Client: What is the target?

Consultant: It is the ferric uptake regulation protein from Nitrosomonadaceae, of a family that controls bacterial iron uptake.

Client: The target sequence is: MERNTRQRNAILGVITEAGRPLSTQEILVEGQAAVPSLSIATVYRTLKDLITEGWIVPVKLPGEADRYELTKLGKHYHFKCSSCSKVFDIHERIKNNNLPAPADFIVESYDLILYGRCSECVPKPGGTEPGVAKHLV

The starting design, a 66-residue minibinder, is: DEEEEANMDYRTPRGKFYFLRRRLRRALRKVRAAGRATAQDRSNIRFIRINMRKYYRRWMRELRAQ

Folding the sequences together gives this model.
Amino acid sequence: MERNTRQRNAILGVITEAGRPLSTQEILVEGQAAVPSLSIATVYRTLKDLITEGWIVPVKLPGEADRYELTKLGKHYHFKCSSCSKVFDIHERIKNNNLPAPADFIVESYDLILYGRCSECVPKPGGTEPGVAKHLV
Amino acid sequence: DEEEEANMDYRTPRGKFYFLRRRLRRALRKVRAAGRATAQDRSNIRFIRINMRKYYRRWMRELRAQ
């Protein structure tokens, strides 16, 4: 009982602290900081329980292993970085008047998944470090 | 109030605090409806209260730093 509670709280704490959906491996690594003996089998079992209890939801992306994030109040969408494979939340909605729908069609819902490079993976503007001048050749 | 909740950012300490507060209210309603708290109920409530204090303190620290 107490061991399961510590493991469960470590996993839920990691997901709660995160600002994005996490993979099972990311959860395992971060959870091991609090519970060094944490196993991948425990992570899978705990995630299943937390989904059933409504704490977290799986984030399903085509051709990808699931990620997991806290259950949220409103609809939101996802960005996957093609370089580091991290998944991020998109909190803004597309306004109805900006949706590319045929005239006289009523859009009732949509999903959005963006693929690209996150801020950590894009090249910096200019291609040089701050404070290092190009000397204007 | 309704606009604030629709725009809540759960990446921030403030957002995490309000998410946990909602979970606390749900957990307490469950216990009230059942007439008793299970061991899992008590564990959930303790986890929520500890983390609500944590994110509240972070939120207040951020406000003071502005």

Where is the site?

Consultant: It spans a target helix bearing Arg8, Asn9, Leu12, Gly13, Thr16 and Glu17, the neighbouring Trp55, and the stretch from Leu70 to Gly74. The binder meets it mainly through its second and third helices and a loop. All structures and outcomes here are model predictions, untested by experiment. Each round is compared with the template, the best design so far.

Client: The first substitution is proline 13 to alanine, in the binder's second helix. The proline has no steady contact with the target. What happens?

Consultant: The variant is expected to be a much stronger binder and becomes the template. Ala13 makes no steady contact either, so contacts don't explain the gain. Alanine may let the helix settle into a more suitable shape.

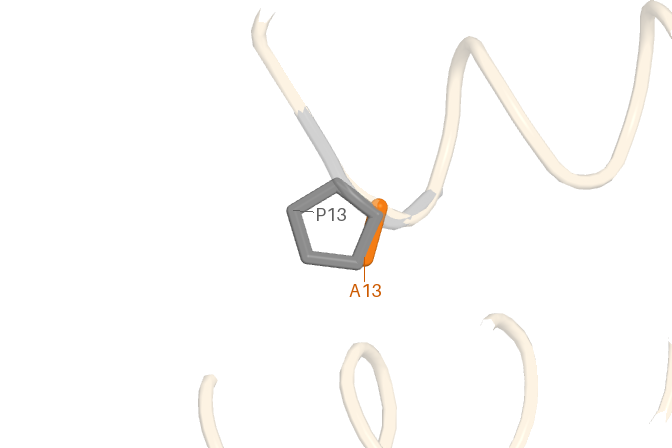
Proline 13 to alanine, with no target residue near enough to draw; close-ups show the old side chain in gray, the new in orange and target residues in blue. Only one of the repeated predictions is pictured each time, with dashes for its possible hydrogen bonds; only those that persist from model to model count as bonds in the text.

Client: What about arginine 58 to valine, in the third helix? The arginine forms a salt bridge with the target's Glu17.

Consultant: That is expected to reduce affinity sharply, so Arg58 stays. The variant has no reliable predicted placement on the target. Valine is short, uncharged and poorly suited to helices, so it probably gives up an anchor and may also unsettle the helix.

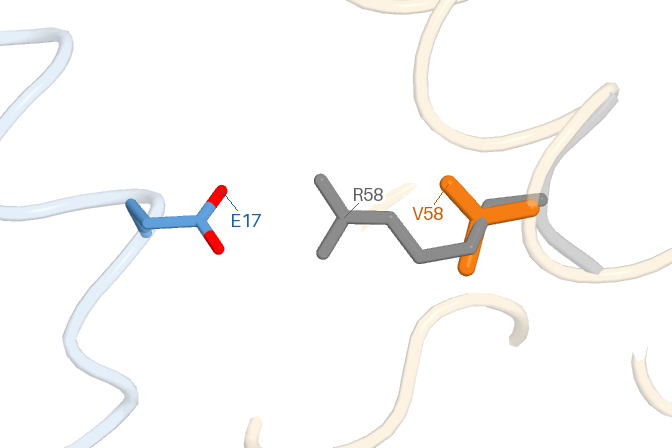
Arginine 58 to valine by the target's Glu17, with the variant overlaid on the template's pose.

Client: And arginine 23 to methionine, in the second helix? The arginine lies against the target's Trp55 and hydrogen-bonds to the backbone of Glu53 and Gly54.

Consultant: This is expected to enhance affinity greatly, and Met23 joins Ala13 in the template. Methionine keeps the Trp55 contact without those hydrogen bonds. Elsewhere, binder Glu5, Tyr10 and Arg11 gain contacts with target Leu73, Gly19 and Phe88 respectively, while binder Lys16 loses a hydrogen bond to the Thr16 backbone and Lys54 its salt bridge to Glu17. A flexible, nonpolar chain plausibly suits the tryptophan ring without the cost of partly burying a charge.

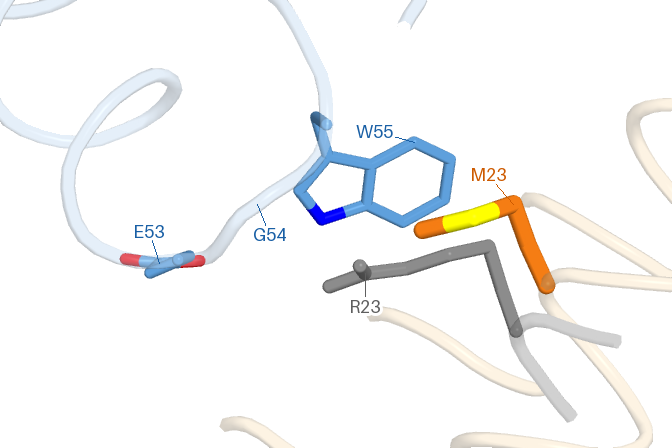
Arginine 23 to methionine, with the target's Glu53, Gly54 and Trp55.

Client: Isoleucine 48, in the third helix, also rests on the target's Trp55. How does isoleucine 48 to threonine fare?

Consultant: It is about level by the score, and the template keeps Ile48. Threonine only grazes Trp55, while binder Ala6 picks up a contact with target Leu73. Close packing from position 48 seems dispensable.

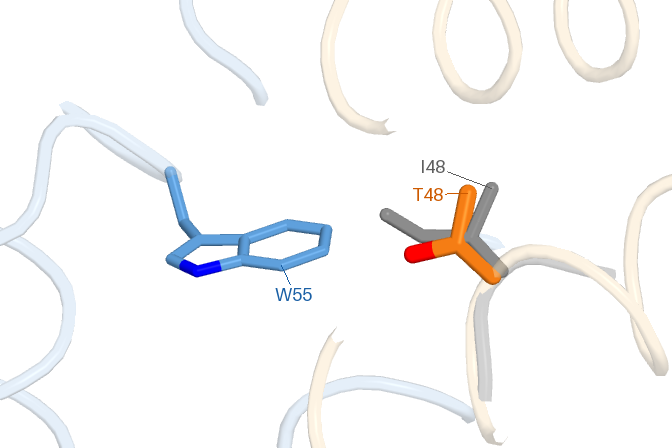
Isoleucine 48 to threonine beside the target's Trp55.

Client: Next is phenylalanine 47 to histidine. This third-helix ring sits against the target's Asn9, Leu12, Gly13 and Trp55.

Consultant: The result is expected to be a much weaker binder, so Phe47 remains. Histidine retains only Asn9. Binder Glu5, Arg11 and Arg26 also lose packing contacts, although the Lys54 salt bridge returns. A smaller, polar ring is probably a poor cover for the greasy patch around Leu12 and Trp55.

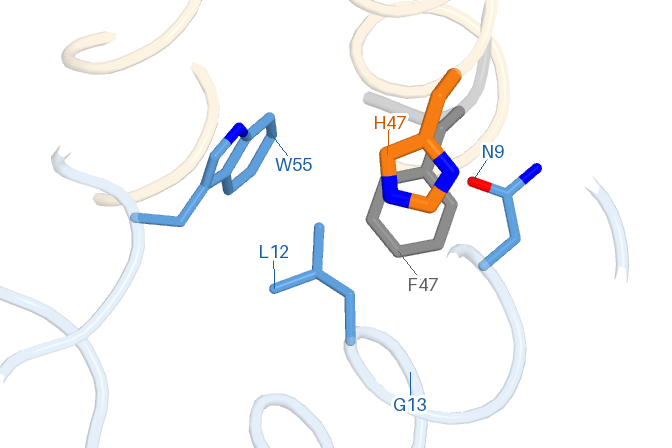
Phenylalanine 47 to histidine among the target's Asn9, Leu12, Gly13 and Trp55.

Client: What does methionine 23 to tyrosine do, given that the methionine leans on the target's Trp55?

Consultant: It is far inferior by the score, and Met23 is kept. No dependable bound arrangement emerges. Tyrosine's broad, rigid ring may not fit a space that methionine can bend into.

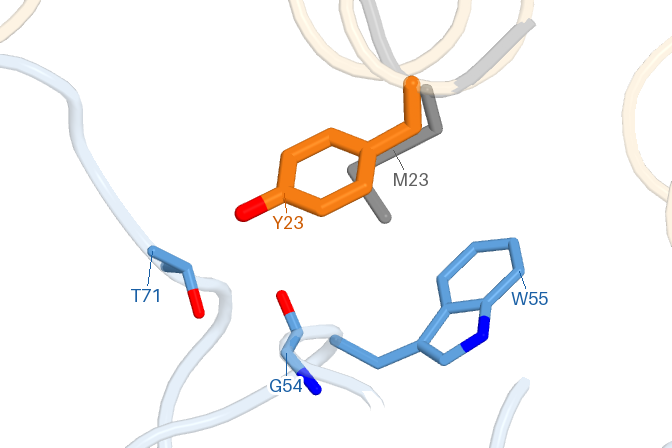
Methionine 23 to tyrosine, overlaid on the template's pose, with the target's Gly54, Trp55 and Thr71.

Client: In the binder's loop, Arg11 contacts the target's Gly19, Arg20 and Phe88. What comes of arginine 11 to alanine?

Consultant: Predicted affinity hardly moves, and the template stands. Alanine just brushes Gly19, and binder Lys54 pairs with target Glu17 again. The arginine's contacts apparently add little, or the restored salt bridge offsets their loss.

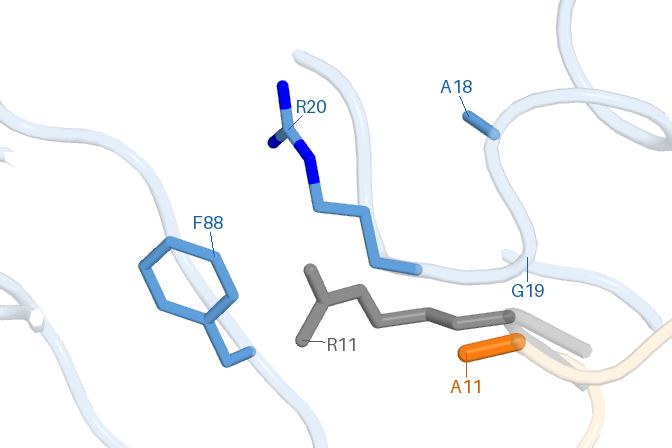
Arginine 11 to alanine near the target's Gly19, Arg20 and Phe88.

Client: How about asparagine 7 to glutamine, in the first helix? The asparagine makes only glancing contact with the target's His91.

Consultant: The two designs are comparable by the score, so Asn7 stays. The longer glutamine reaches target Glu92 and Arg93, and the backbone of binder Met8 gains a hydrogen bond to target Lys72. Extra contacts at this presumably water-exposed edge need not bring a benefit.

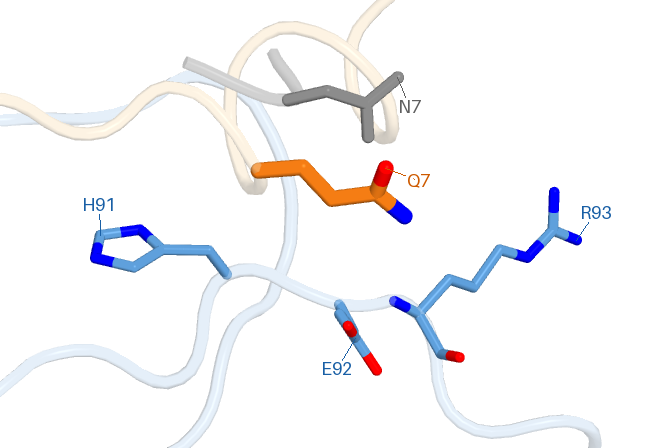
Asparagine 7 to glutamine, with the target's His91, Glu92 and Arg93.

Client: Suppose we take isoleucine 48 to tyrosine, where the isoleucine touches the target's Trp55.

Consultant: A large drop in affinity is expected, and Ile48 is retained. The binder no longer has a convincing modelled position on the target. Since the smaller, polar threonine is tolerated, bulk is the likelier problem: tyrosine may crowd Trp55 or the binder's own helices.

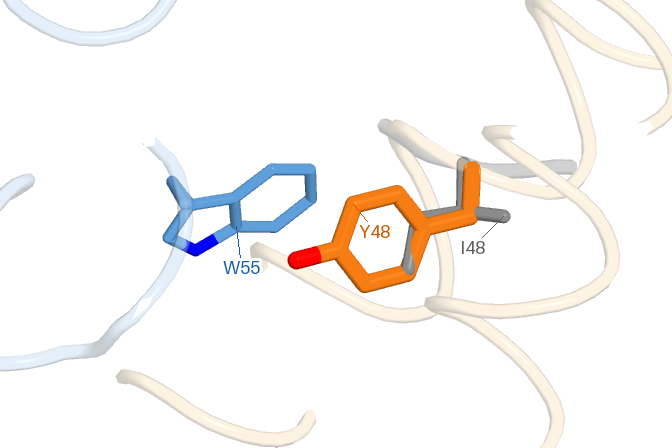
Isoleucine 48 to tyrosine by the target's Trp55, with the variant placed on the template's pose.

Client: And methionine 23 to lysine, replacing another of the contacts with the target's Trp55?

Consultant: That variant is expected to be a far weaker binder, so methionine holds its place. Lysine still touches Trp55 and hydrogen-bonds to the Gly54 backbone, but the binder shifts. Its Leu20 meets Trp55, while its Arg11 leaves Phe88 and its Lys16 and Arg22 lose hydrogen bonds to the target backbone. With arginine and tyrosine also behind methionine, this spot seems to prefer a side chain both uncharged and slender.

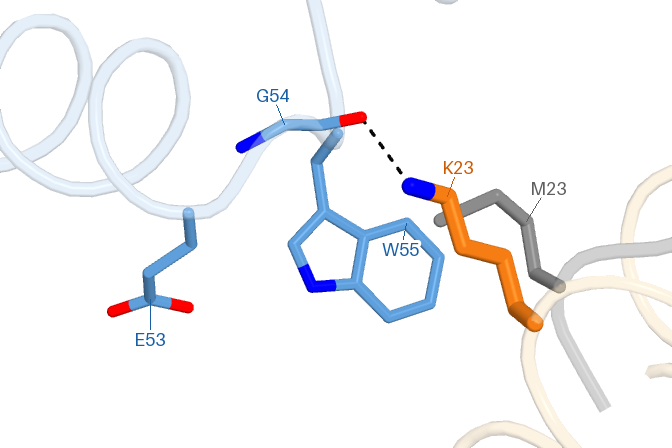
Methionine 23 to lysine, with the target's Glu53, Gly54 and Trp55.

Client: Tyr55, in the binder's third helix, lies over the target's Thr16 and Glu17 and hydrogen-bonds to Glu17. What of tyrosine 55 to phenylalanine?

Consultant: Affinity is expected to stay much the same, and the template is unchanged. Phenylalanine keeps the packing but has no hydroxyl for the hydrogen bond, while binder Lys54 regains its bridge to Glu17. The hydroxyl looks optional, perhaps because Glu17 has other partners.

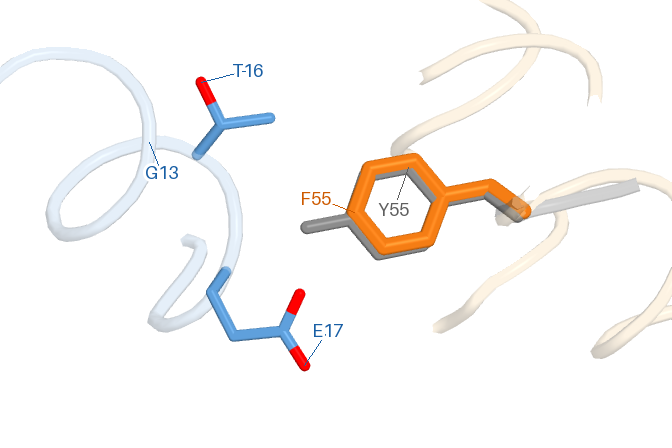
Tyrosine 55 to phenylalanine over the target's Gly13, Thr16 and Glu17.

Client: What happens with phenylalanine 47 to tryptophan, at the ring that covers the target's Asn9, Leu12, Gly13 and Trp55?

Consultant: It is neither superior nor inferior by the score, so Phe47 carries on. Tryptophan holds Asn9, Leu12 and Trp55, though not Gly13. Set beside histidine, this suggests that a large, mostly nonpolar ring is what counts.

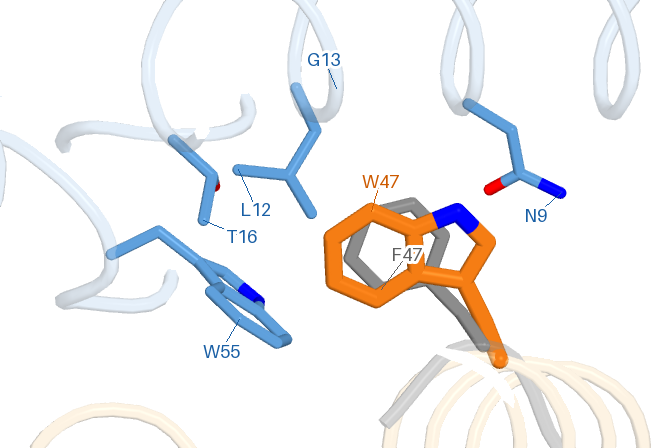
Phenylalanine 47 to tryptophan, with the target's Asn9, Leu12, Gly13, Thr16 and Trp55.

Client: Now glutamine 40 to leucine, in the third helix. The glutamine rests against the target's Arg8.

Consultant: An about equally strong binder is expected, and Gln40 stays. Leucine only skims Arg8 and Glu53, while binder Ala6 gains contact with target Leu73. Those charged neighbours probably offer leucine little nonpolar surface to bury.

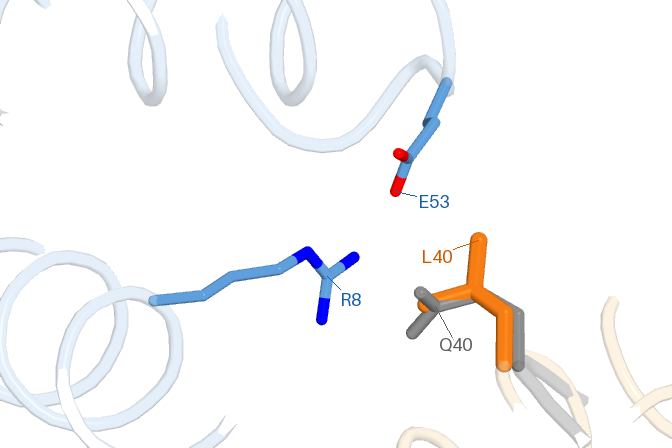
Glutamine 40 to leucine near the target's Arg8 and Glu53.

Client: In the template, second-helix Arg26 touches the target's Gly54 and hydrogen-bonds to the backbone there and at Glu53. How does arginine 26 to glutamine turn out?

Consultant: Little changes by the score, and the arginine is kept. Glutamine makes no lasting contact with the target. Water may satisfy those backbone groups about as well as arginine does.

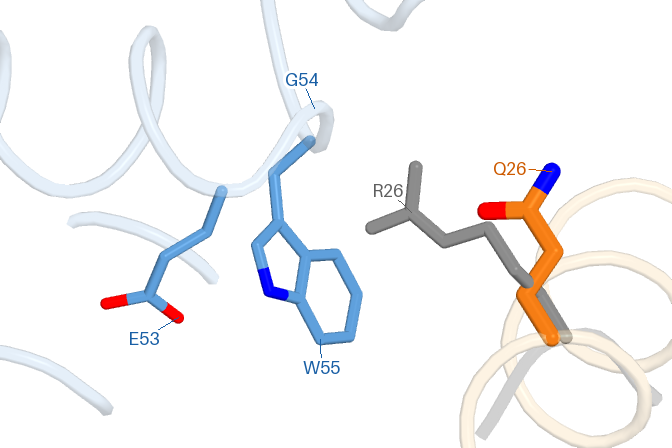
Arginine 26 to glutamine, with the target's Glu53, Gly54 and Trp55.

Client: What about alanine 6 to threonine, in the first helix? The alanine lightly touches the target's Leu73 and Gly74.

Consultant: No real change in affinity is expected, so Ala6 remains. Threonine keeps just a faint contact with Gly74. Neither side chain seems engaged enough to matter.

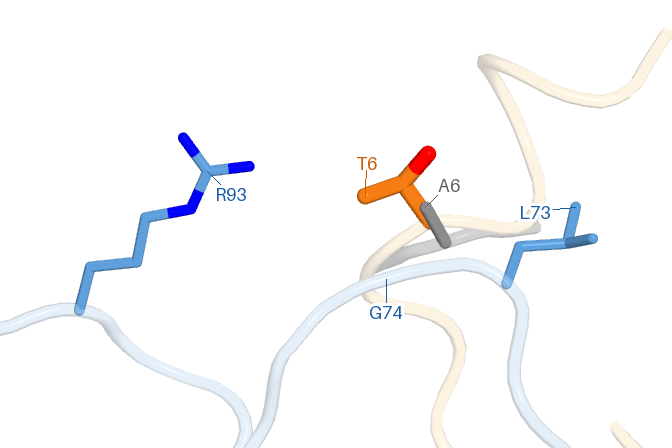
Alanine 6 to threonine near the target's Leu73, Gly74 and Arg93.

Client: Phe19, in the second helix, nestles against the target's Trp55 and Leu70. What follows from phenylalanine 19 to arginine?

Consultant: The substitution is expected to reduce affinity greatly, and the template keeps Phe19. Arginine touches Leu70 and hydrogen-bonds to the Thr71 backbone, but lets go of Trp55. Binder Tyr10 and Arg11 lose contacts too, though Leu20 reaches target Thr16 and the Lys54 bridge returns. The new polar bonds probably cannot replace a ring spanning two hydrophobic residues.

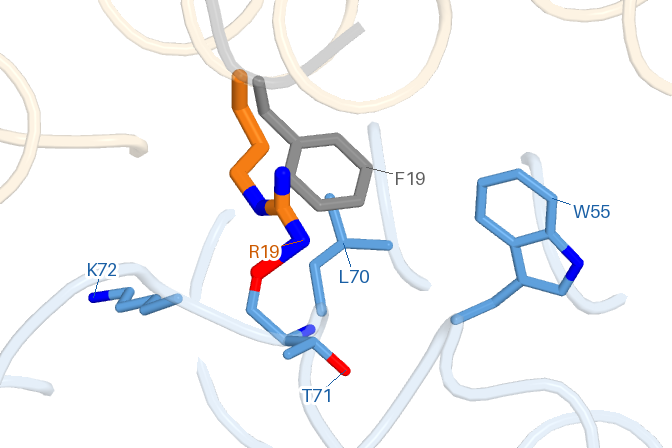
Phenylalanine 19 to arginine, with the target's Trp55, Leu70, Thr71 and Lys72.

Client: And serine 43 to tyrosine, in the third helix? The serine sits just within reach of the target's Thr5 and Asn9.

Consultant: By the score it is markedly inferior, so Ser43 stays. Tyrosine settles against Thr5, binder Ala6 meets target Leu73, and the Lys54 bridge reappears. These contacts don't explain the decline, though the ring may be too large to sit comfortably against the target helix.

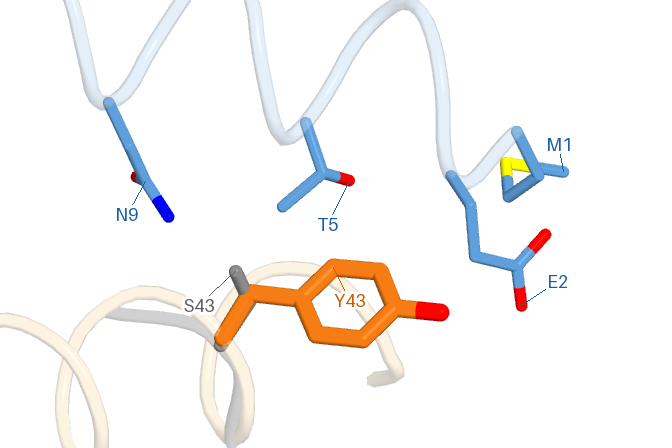
Serine 43 to tyrosine near the target's Met1, Glu2, Thr5 and Asn9.

Client: Which design comes out best overall?

Consultant: The one carrying proline 13 to alanine and arginine 23 to methionine. It is expected to be a much stronger binder than the starting design, and its interface is predicted with confidence.

Its sequence is: DEEEEANMDYRTARGKFYFLRRMLRRALRKVRAAGRATAQDRSNIRFIRINMRKYYRRWMRELRAQ

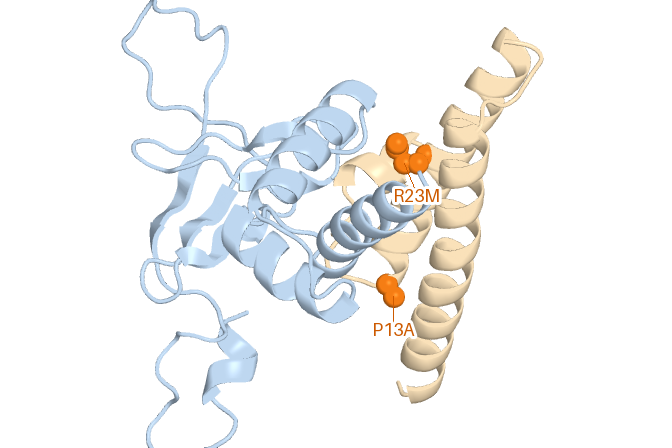
The final complex, with the target in pale blue, the binder in pale orange and the substituted side chains, Ala13 and Met23, as orange spheres.

Client: So what does this target want from a binder?

Consultant: The predictions favor a nonpolar cluster around the target's Trp55. On the binder, that means phenylalanine at 19 reaching across to target Leu70, flexible methionine at 23, and phenylalanine or tryptophan at 47 covering target Leu12. They also favor arginine at 58, paired with target Glu17, and alanine over proline at 13. Binder positions 6, 7, 11, 26, 40 and 55 tolerate the substitutions tried, and 48 accepts threonine. The things to avoid are positive charge at 19 or 23, histidine at 47, valine at 58, and a side chain as bulky as tyrosine at 23, 43 or 48.